# Mutating an antibody Fv against an acyl-CoA-binding protein

The target is an acyl-CoA-binding protein from Bacteroidota: MTIEEQFEIAKQKILTLEEKPGNETMLELYRFNKQAIVGDLNIDPPKMFDFVAAAKYNAWKSVTGMSREEAMSKYINLVETLTENKRKMY

The starting Fv, with its heavy chain (HC) and light chain (LC) each numbered sequentially: VH: QVQLVQSGSELKKPGASVKVSCKASGYTITSNKMNWVRQAPGQGLEWMGWIKEGIGLTTYAQGFTGRFVFSLDTSVSTAYLQISSLKAEDTAVYYCARALYERRGGKVGPLGMDVWGQGTTVTVSS VL: DIQMTQSPSTLSASVGDRVTITCRASQSISSYLAWYQQKPGKAPKLLIYKASTLQSGVPSRFSGSGSGTEFTLTISSLQPDDFATYYCQQLYNIYGTFGQGTKLEIK

Predicted complex (target, then binder):
């Protein structure tokens, strides 16, 4: 199974969580997904008062230079941690 | 009555670390961004970034993304700037400054940095 | 990112003169601009925010104007207390970029 296939499976698995992950975890999922799909940060800085956009922007910027394969791997590992914590998983 | 009081001057050798404190009084430190501003001798103001309470709410200017770390301790209403692996070029006055926002009718607009600390001189020399 | 360019870098003037300092942004920042005054050995002081609104306690001889990319700070009749360095700052995005400063000196 290729890393790309594992990544796509992980994106489907995250949709099966009973509870939404906390803000820190959601931001980690966001940054690895953006880096994996798009690559390095390529948007304009958000407006001064838009704190949600600021947090996302800062998170994506923090992984500048991370390879697509590494970003996919970190995303996959994070999803496995979130879904493996439940005894009810396979 | 709103005040920002910074820690005293520091004399350091290259390679050391320093932690500058900025204690807030007269307002709730978590309500606003806290900015850090550097001014090297004879130079202009250089914006370093800001911190606000919240996940992912720390922004560093380009050039300040390595050895510079902002933190907050809300239990003592204090912001901190930590500089590691000090270099001679880090010699400067460091200011903390509160960013003010206008909140009116659900709108949020930036106003400016209305309260400044007195500055902390950090000198790095052999 | 947004670059802020002030002109002139140094300005010599006499008490009673009308002086104007200019700040230019590399892209539109709407009216999200602040002006600061700094005297040697002192922290900066906010003068003007939102391009043209006077901060409380600032003398009325100070005024600001402009929007978009061009901004001015005007002192209508220069007083001895006004000899200082002046900075503009953009507050449009999450980076709070300063201009390089304008030193106002006694002639």
């Amino acid at each position: 199974m290729t890393i790309e296939e594992q990544f796509e499976i992980a994106k489907q698995k995250i949709l099966t969580l009973e509870e939404k992950p906390g803000n820190e975890t959601m931001l980690e999922l966001y940054r690895f997904n953006k880096q994996a799909i798009v690559g390095d940060l390529n948007i304009d800085p958000p407006k001064m008062f838009d704190f949600v956009a600021a947090a996302k922007y800062n998170a994506w910027k923090s992984v500048t230079g991370m390879s697509r394969e590494e970003a996919m791997s970190k995303y996959i590992n994070l999803v496995e941690t979130l879904t493996e914590n439940k005894r009810k998983m396979y | 009555q709103v005040q920002l009081v910074q820690s005293g001057s520091e004399l350091k050798k290259p390679g050391a670390s320093v932690k500058v404190s900025c204690k807030a009084s007269g307002y709730t430190i978590t309500s606003n961004k806290m900015n850090w501003v550097r001014q090297a001798p004879g130079q202009g103001l250089e914006w370093m970034g800001w911190i606000k309470e919240g996940i992912g709410l720390t922004t560093y200017a380009q050039g300040f993304t390595g050895r510079f770390v902002f933190s907050l301790d809300t239990s003592v209403s204090t912001a901190y700037l930590q500089i590691s692996s000090l270099k001679a070029e880090d010699t400067a006055v460091y200011y903390c400054a509160r960013a003010l926002y206008e909140r009116r009718g659900g709108k949020v607009g930036p106003l400016g940095m209305d309260v400044w600390g007195q500055g902390t001189t950090v000198t790095v020399s052999s | 990112d947004i670059q802020m360019t002030q002109s002139p870098s140094t300005l010599s003037a006499s008490v009673g003169d009308r002086v104007t300092i200019t700040c230019r942004a590399s892209q539109s920042i709407s009216s999200y601009l602040a002006w600061y005054q700094q005297k040697p050995g002192k922290a900066p002081k906010l003068l003007i925010y939102k391009a043209s609104t006077l901060q409380s306690g600032v003398p009325s001889r100070f005024s600001g104007s402009g929007s978009g990319t061009e901004f001015t700070l005007t002192i209508s009749s220069l007083q001895p207390d006004d000899f200082a360095t002046y900075y503009c700052q953009q507050l449009y995005n999450i980076y709070g970029t300063f201009g390089q400063g304008t030193k106002l000196e006694i002639k």

All structures and binding outcomes here are computed predictions, not laboratory measurements.

## 1. LC Y32W

LC Tyr32 only grazes the target's Phe49. Suppose Y32W were introduced: what would happen to binding?

Probably little change at all. The tryptophan finds no steady contact, so this position seems peripheral. The starting design remains the parent sequence, the best so far and the basis for the next mutant.

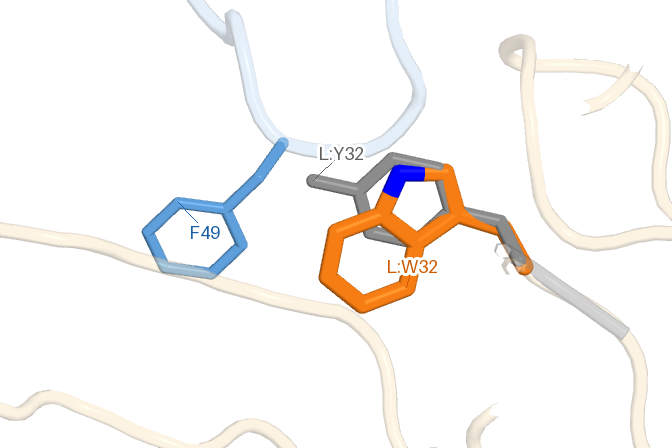
LC Y32W beside target Phe49, with the old side chain gray, the new one orange and the target's residues blue. Each close-up shows one of several predicted models, with close polar atoms joined by dashes; the text follows the consensus of the predictions, so the two can differ.

## 2. HC I55A

HC Ile55 rests against the target's Glu24 and Leu27. Can I55A be regarded as beneficial for engaging the target?

No, it is predicted to be detrimental, and it is dropped. The mutant has no reliable pose, perhaps because this parent depends on the nonpolar contact that shortening the side chain removes.

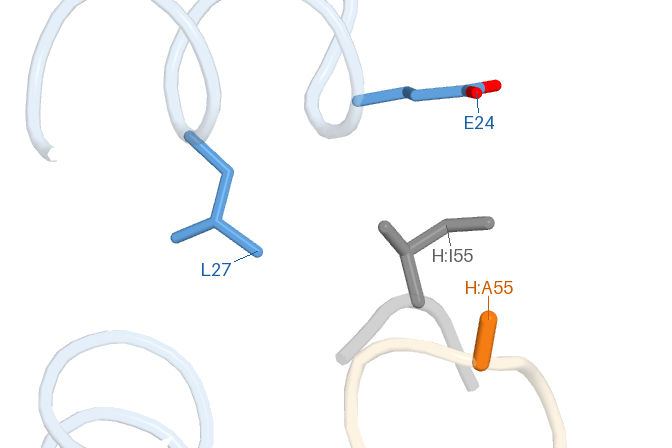
HC I55A, laid onto the parent's pose, with target Glu24 and Leu27.

## 3. HC G56N with LC L91F, I94V and Y95I

The backbone of HC Gly56 hydrogen-bonds to target Asn58, and LC Leu91 touches target Met48. LC Ile94 meets target Pro46 and Tyr57, while LC Tyr95 lies against target Pro45 and Tyr57 and hydrogen-bonds to Lys61. Would these four mutations hurt the binder's grip?

Yes, predicted binding weakens greatly, with no dependable pose. Isoleucine cannot replace the tyrosine's hydrogen bond, but any of the four could be responsible. None is kept.

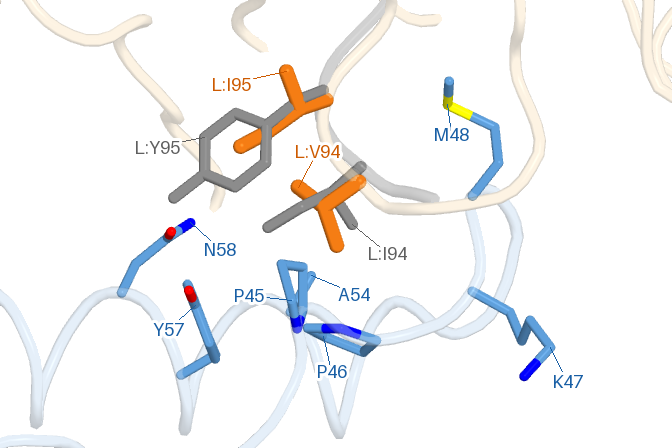
LC I94V and Y95I, laid onto the parent's pose, near target Pro45, Pro46 and Tyr57.

## 4. HC T59A and P110A with LC I94Y and G96M

HC Thr59 hydrogen-bonds to target Asn58, and HC Pro110 covers target Met48 and Phe49. LC Ile94 sits against target Pro46 and Tyr57, and LC Gly96 brushes Met48. Does this set make the association less stable?

Yes, the modelled association becomes far less stable, and the set is discarded. No trustworthy pose emerges. A lost hydroxyl at HC 59 and crowding at LC 94 are plausible causes, though neither is isolated.

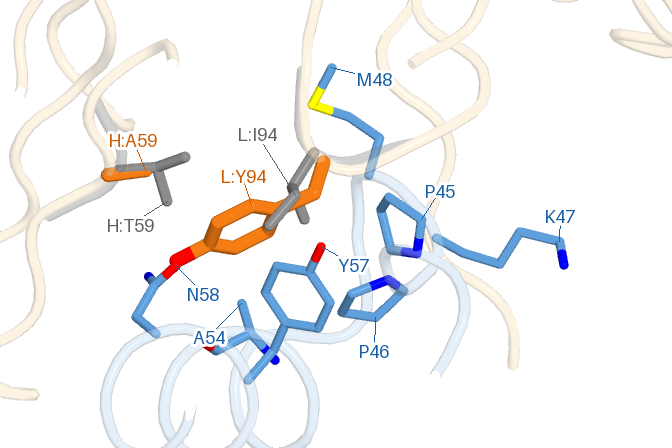
LC I94Y and HC T59A, laid onto the parent's pose, near target Pro46, Tyr57 and Asn58.

## 5. LC I94L

Besides touching target Pro46 and Tyr57, LC Ile94 makes a backbone-to-backbone hydrogen bond with Pro46. What would happen to binding if I94L were introduced alone?

It would probably weaken sharply, so the parent sequence stays. Leucine only moves a branch of the side chain, yet the pose becomes uncertain. The contacts do not explain so large an effect.

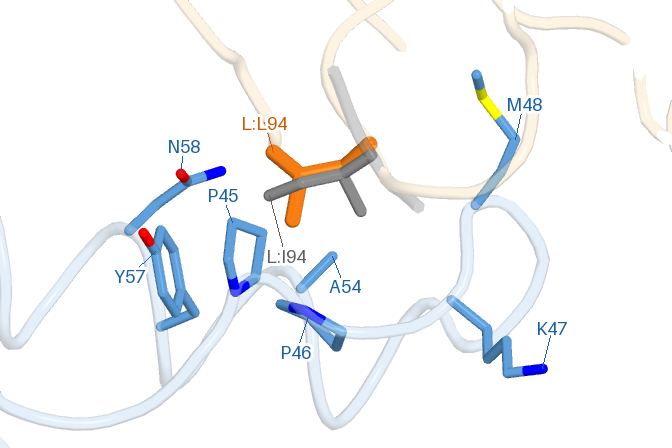
LC I94L among target Pro46, Met48, Ala54 and Tyr57.

## 6. HC G56F

HC Gly56 offers only its backbone hydrogen bond to target Asn58. Can G56F be regarded as beneficial?

No, in this parent it is predicted to be inconsequential, and it is not adopted. The bond survives and the ring reaches target Leu27, Glu28, Arg31, Ala55 and Ala59. However, HC Ile55 loses target Glu24, which may offset the gain.

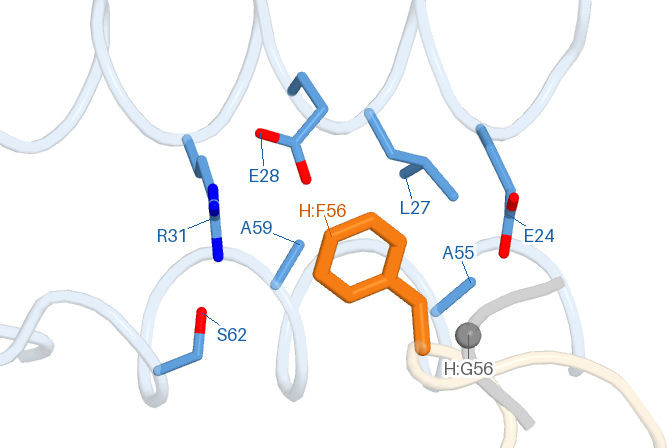
HC G56F with target Glu24, Leu27, Glu28, Arg31, Ala55 and Ala59.

## 7. HC T59N

HC Thr59 forms a hydrogen bond with target Asn58. Would the T59N mutant hurt the binder's grip?

Yes, it is expected to weaken binding severely, and threonine stays. No convincing pose is found. Asparagine can also hydrogen-bond, but its polar atoms lie farther from the backbone and may miss the partner.

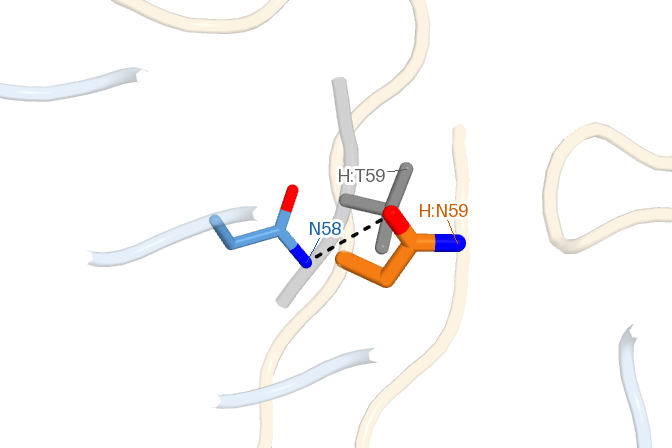
HC T59N beside target Asn58.

## 8. HC T59H

Does T59H, replacing the same threonine that bonds to target Asn58, make the association less stable?

Yes, the computed association is much less stable, again without a reliable pose, and the mutation is rejected. Two polar replacements have now fared badly, suggesting that threonine's compact shape and hydroxyl position matter more than polarity alone.

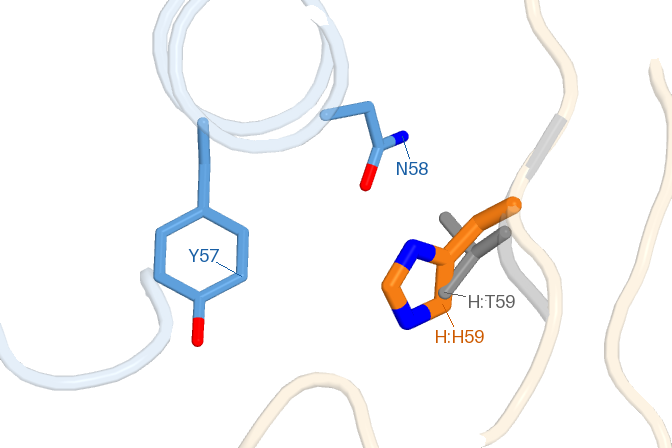
HC T59H, laid onto the parent's pose, with target Tyr57 and Asn58.

## 9. HC I55G and Y101F with LC Y92E and I94M

HC Ile55 touches target Glu24 and Leu27, and HC Tyr101 skims target Phe51. LC Tyr92 hydrogen-bonds to target Lys47 and the Met48 backbone, while LC Ile94 meets target Pro46 and Tyr57. Suppose all four mutations were introduced: how would binding respond?

It would probably fall steeply, and none is retained. The pose is unresolved. Glutamate might pair with target Lys47, but the set also removes an aromatic ring and alters two isoleucines already seen to be sensitive, so the cause is unclear.

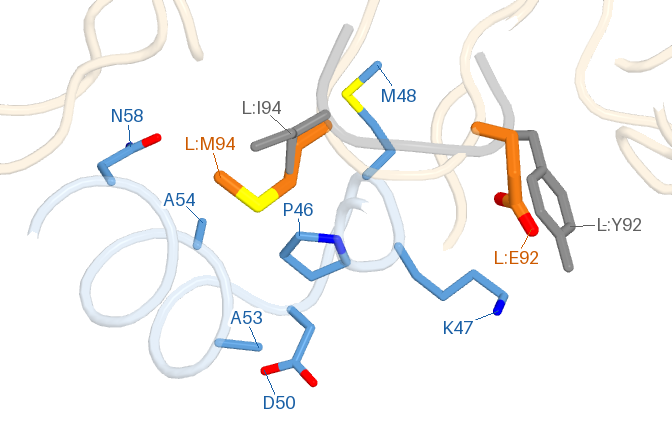
LC I94M and Y92E, laid onto the parent's pose, near target Pro46, Lys47 and Met48.

## 10. HC K33P and I55A with LC Y32W and I94L

HC Lys33 lies against target Met48 and Phe51 and hydrogen-bonds to the Met48 backbone. HC Ile55 touches target Glu24 and Leu27, LC Tyr32 grazes Phe49, and LC Ile94 meets Pro46 and Tyr57. Can this combination be regarded as beneficial?

Yes, it is predicted to be beneficial, and it becomes the parent sequence. HC Pro33 and HC Trp50 both contact target Phe49 and Phe51, and HC Ala99 reaches Phe49. LC Leu94 keeps the old contacts and adds target Ala54, while HC Ala55 and LC Trp32 make no steady contact.

Replacing a charged lysine with proline may let this nonpolar patch settle more closely, but K33P is never tested alone and cannot take the credit. I55A and I94L were each unfavorable singly, so their effects evidently depend on context.

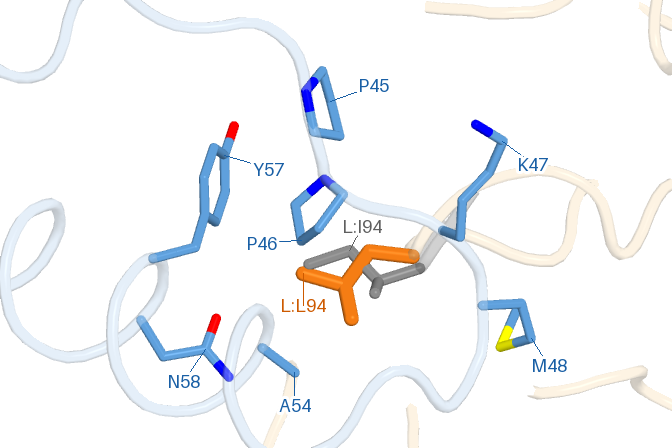
LC I94L with target Pro46, Ala54 and Tyr57.

## 11. HC P33V, K52Y and P110V with LC L94I

HC Pro33 touches target Phe49 and Phe51, HC Lys52 touches Phe51, and HC Pro110 covers Met48 and Phe49. LC Leu94 meets target Pro46, Ala54 and Tyr57. Would this mutant hurt the binder's grip?

Yes, modelled binding drops heavily, no firm pose appears, and the parent is unchanged. Losing two prolines could loosen the loops, although the other mutations may contribute as much.

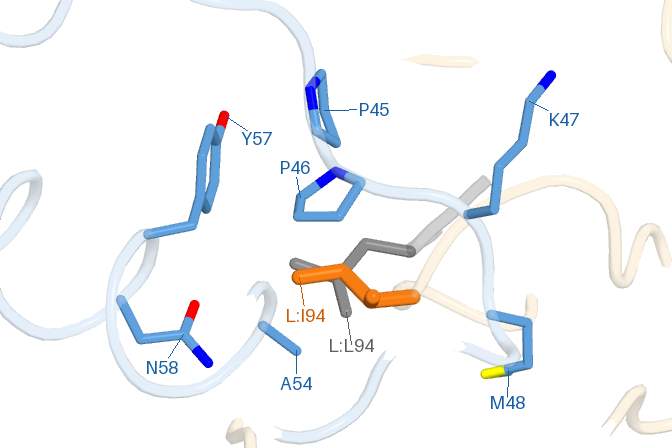
LC L94I near target Pro46, Met48, Ala54 and Tyr57.

## 12. LC G96L

LC Gly96 makes only glancing contact with target Met48. Does G96L make the association less stable?

No, the predicted association becomes more stable, and G96L joins the parent sequence. The leucine presses against Met48, as HC Pro33, HC Trp50 and LC Leu94 now do too. HC Pro33, Trp50 and Ala99 give up target Phe49. Enclosing the methionine in nonpolar side chains from both chains appears to be worth that trade.

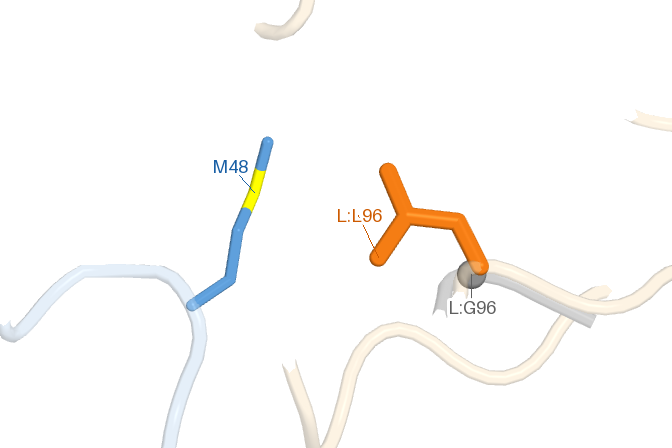
LC G96L beside target Met48.

## 13. HC G56F

HC Gly56 still makes just its backbone hydrogen bond to target Asn58. Suppose G56F were introduced into the current parent: what would happen to binding?

It would likely improve, and the mutation is carried forward. The bond persists, and the ring lies across target Leu27, Glu28, Arg31, Ala55, Asn58 and Ala59, while HC Ala55 loses target Asn23. The same mutation was neutral earlier. The smaller neighbor at HC 55 may now leave the ring more room, though other positions have changed too.

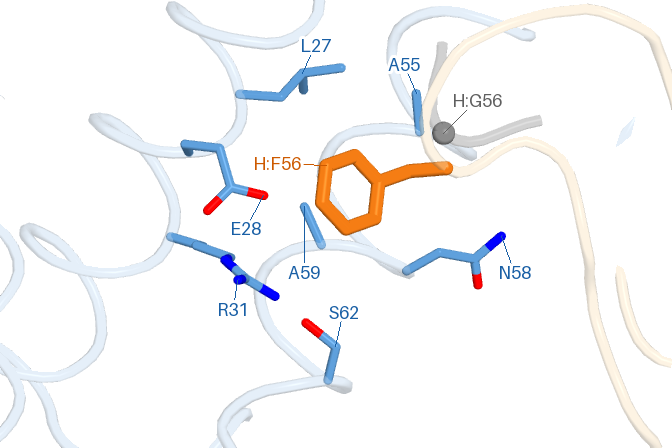
HC G56F among target Leu27, Glu28, Arg31, Ala55, Asn58 and Ala59.

## 14. HC F56I, L57I and T58I with LC N93I

HC Phe56 spans the patch around target Leu27, and its backbone, like that of HC Thr58, bonds to target Asn58. HC Leu57 touches target Phe51 and Ala55, and LC Asn93 touches Pro45. Can these four isoleucines be regarded as beneficial?

No, they are predicted to be highly detrimental and are set aside. There is no credible pose. Three consecutive isoleucines might distort the HC loop that holds target Asn58, but the individual effects cannot be separated here.

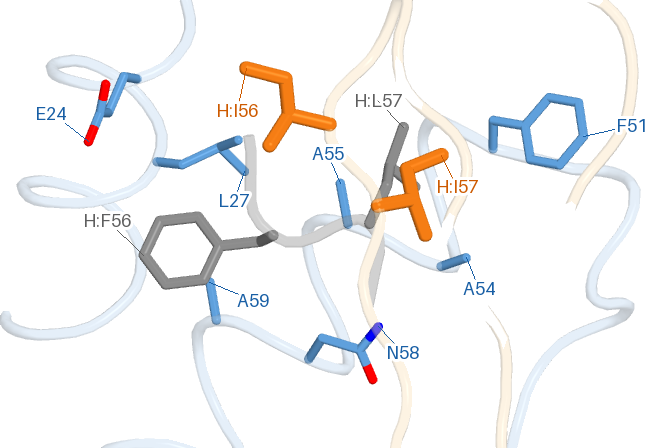
HC F56I and L57I, laid onto the parent's pose, near target Leu27, Phe51, Ala55 and Asn58.

## 15. HC G109A

HC Gly109 only brushes target Phe49. Would the G109A mutant hurt the binder's grip?

No, predicted binding holds steady, and the parent keeps glycine. The alanine has no lasting target contact. HC Pro33 and Ala99 regain target Phe49 while LC Tyr92 stops leaning on Lys47, shifts that may cancel out.

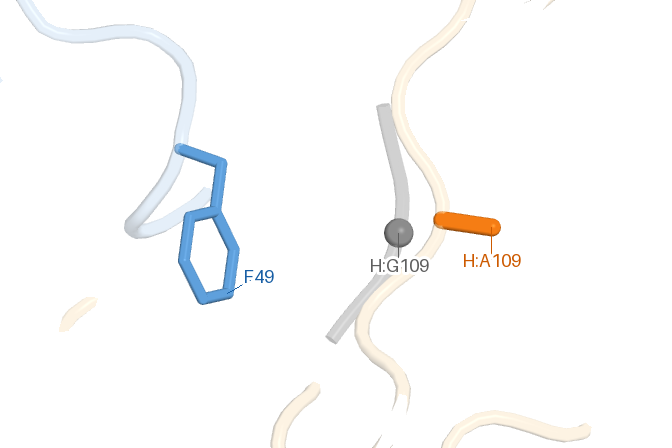
HC G109A beside target Phe49.

## 16. HC F56I

HC Phe56 covers a broad helical surface, including target Leu27, Arg31 and Ala59, and bonds through its backbone to Asn58. Does F56I alone make the association less stable?

Yes, the computed association is far less stable, so phenylalanine stays. Isoleucine reaches only target Glu24 and Leu27, the backbone bond disappears, and HC Ala55 loses Glu24. Its branch close to the backbone may disturb a loop shape that both glycine and phenylalanine allow.

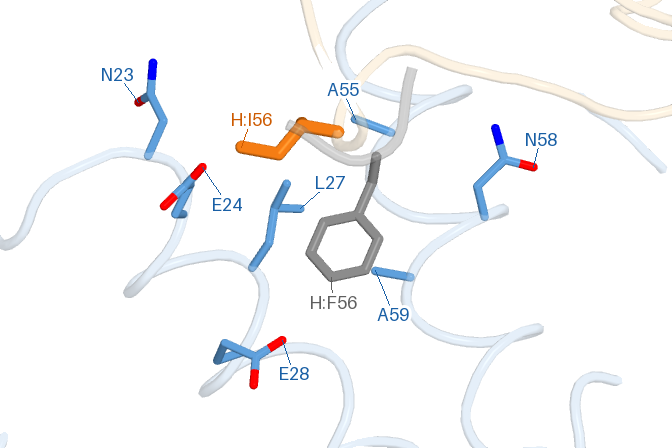
HC F56I with target Glu24, Leu27 and Asn58.

## 17. HC F56L

Suppose F56L were introduced, replacing that same wide-reaching ring and its backbone link to target Asn58 with a leucine residue. What would happen to binding?

It would probably weaken greatly, and the mutation is not kept. Leucine touches only target Leu27, the Asn58 bond is lost, and HC Ala55 again loses Glu24. Since leucine branches farther out, isoleucine's branch point cannot be the whole story. A flat ring seems to fit here without displacing the backbone, whereas these aliphatic side chains do not.

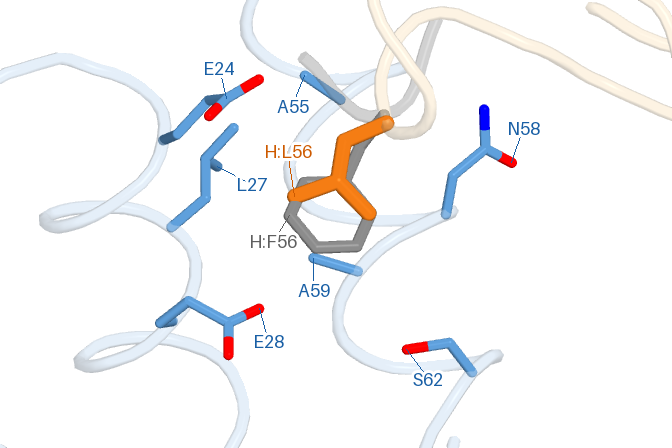
HC F56L with target Glu24, Leu27 and Asn58.

## What the target wants from a binder

The best design is mutant 13, carrying HC K33P, I55A and G56F with LC Y32W, I94L and G96L. It has a confidently modelled interface and is predicted to bind far better than the start.

Its sequence is: VH: QVQLVQSGSELKKPGASVKVSCKASGYTITSNPMNWVRQAPGQGLEWMGWIKEGAFLTTYAQGFTGRFVFSLDTSVSTAYLQISSLKAEDTAVYYCARALYERRGGKVGPLGMDVWGQGTTVTVSS VL: DIQMTQSPSTLSASVGDRVTITCRASQSISSWLAWYQQKPGKAPKLLIYKASTLQSGVPSRFSGSGSGTEFTLTISSLQPDDFATYYCQQLYNLYLTFGQGTKLEIK

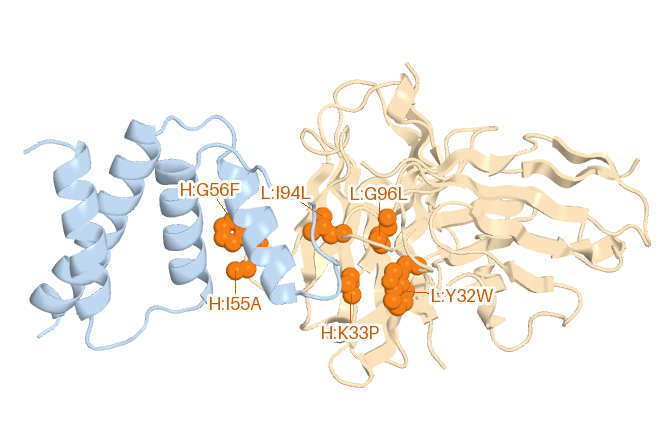
The final complex, with the target pale blue, the binder pale orange and side chains that differ from the start as orange spheres.

The predictions favor a nonpolar enclosure for target Met48, built from HC Pro33 and Trp50 and LC Leu94 and Leu96. Nearby, target Phe49 is covered by HC Tyr101, Val108 and Pro110, and target Phe51 by HC Pro33, Lys52 and Leu57. LC Leu94 and Tyr95 hold target Pro45 and Tyr57, adding hydrogen bonds to the Pro46 backbone and Lys61, respectively.

On the helices, the predictions favor an aromatic ring at HC 56, tested beside a small HC 55, and three hydrogen bonds to target Asn58: from the backbones of HC 56 and 58 and from HC Thr59.

They disfavor isoleucine or leucine at HC 56 and asparagine or histidine at HC 59, and show little to gain from the larger side chains tried at LC 32 and HC 109. Preferences at HC 55, HC 56 and LC 94 shift with the surrounding sequence, so a mutation is best judged again whenever its parent changes.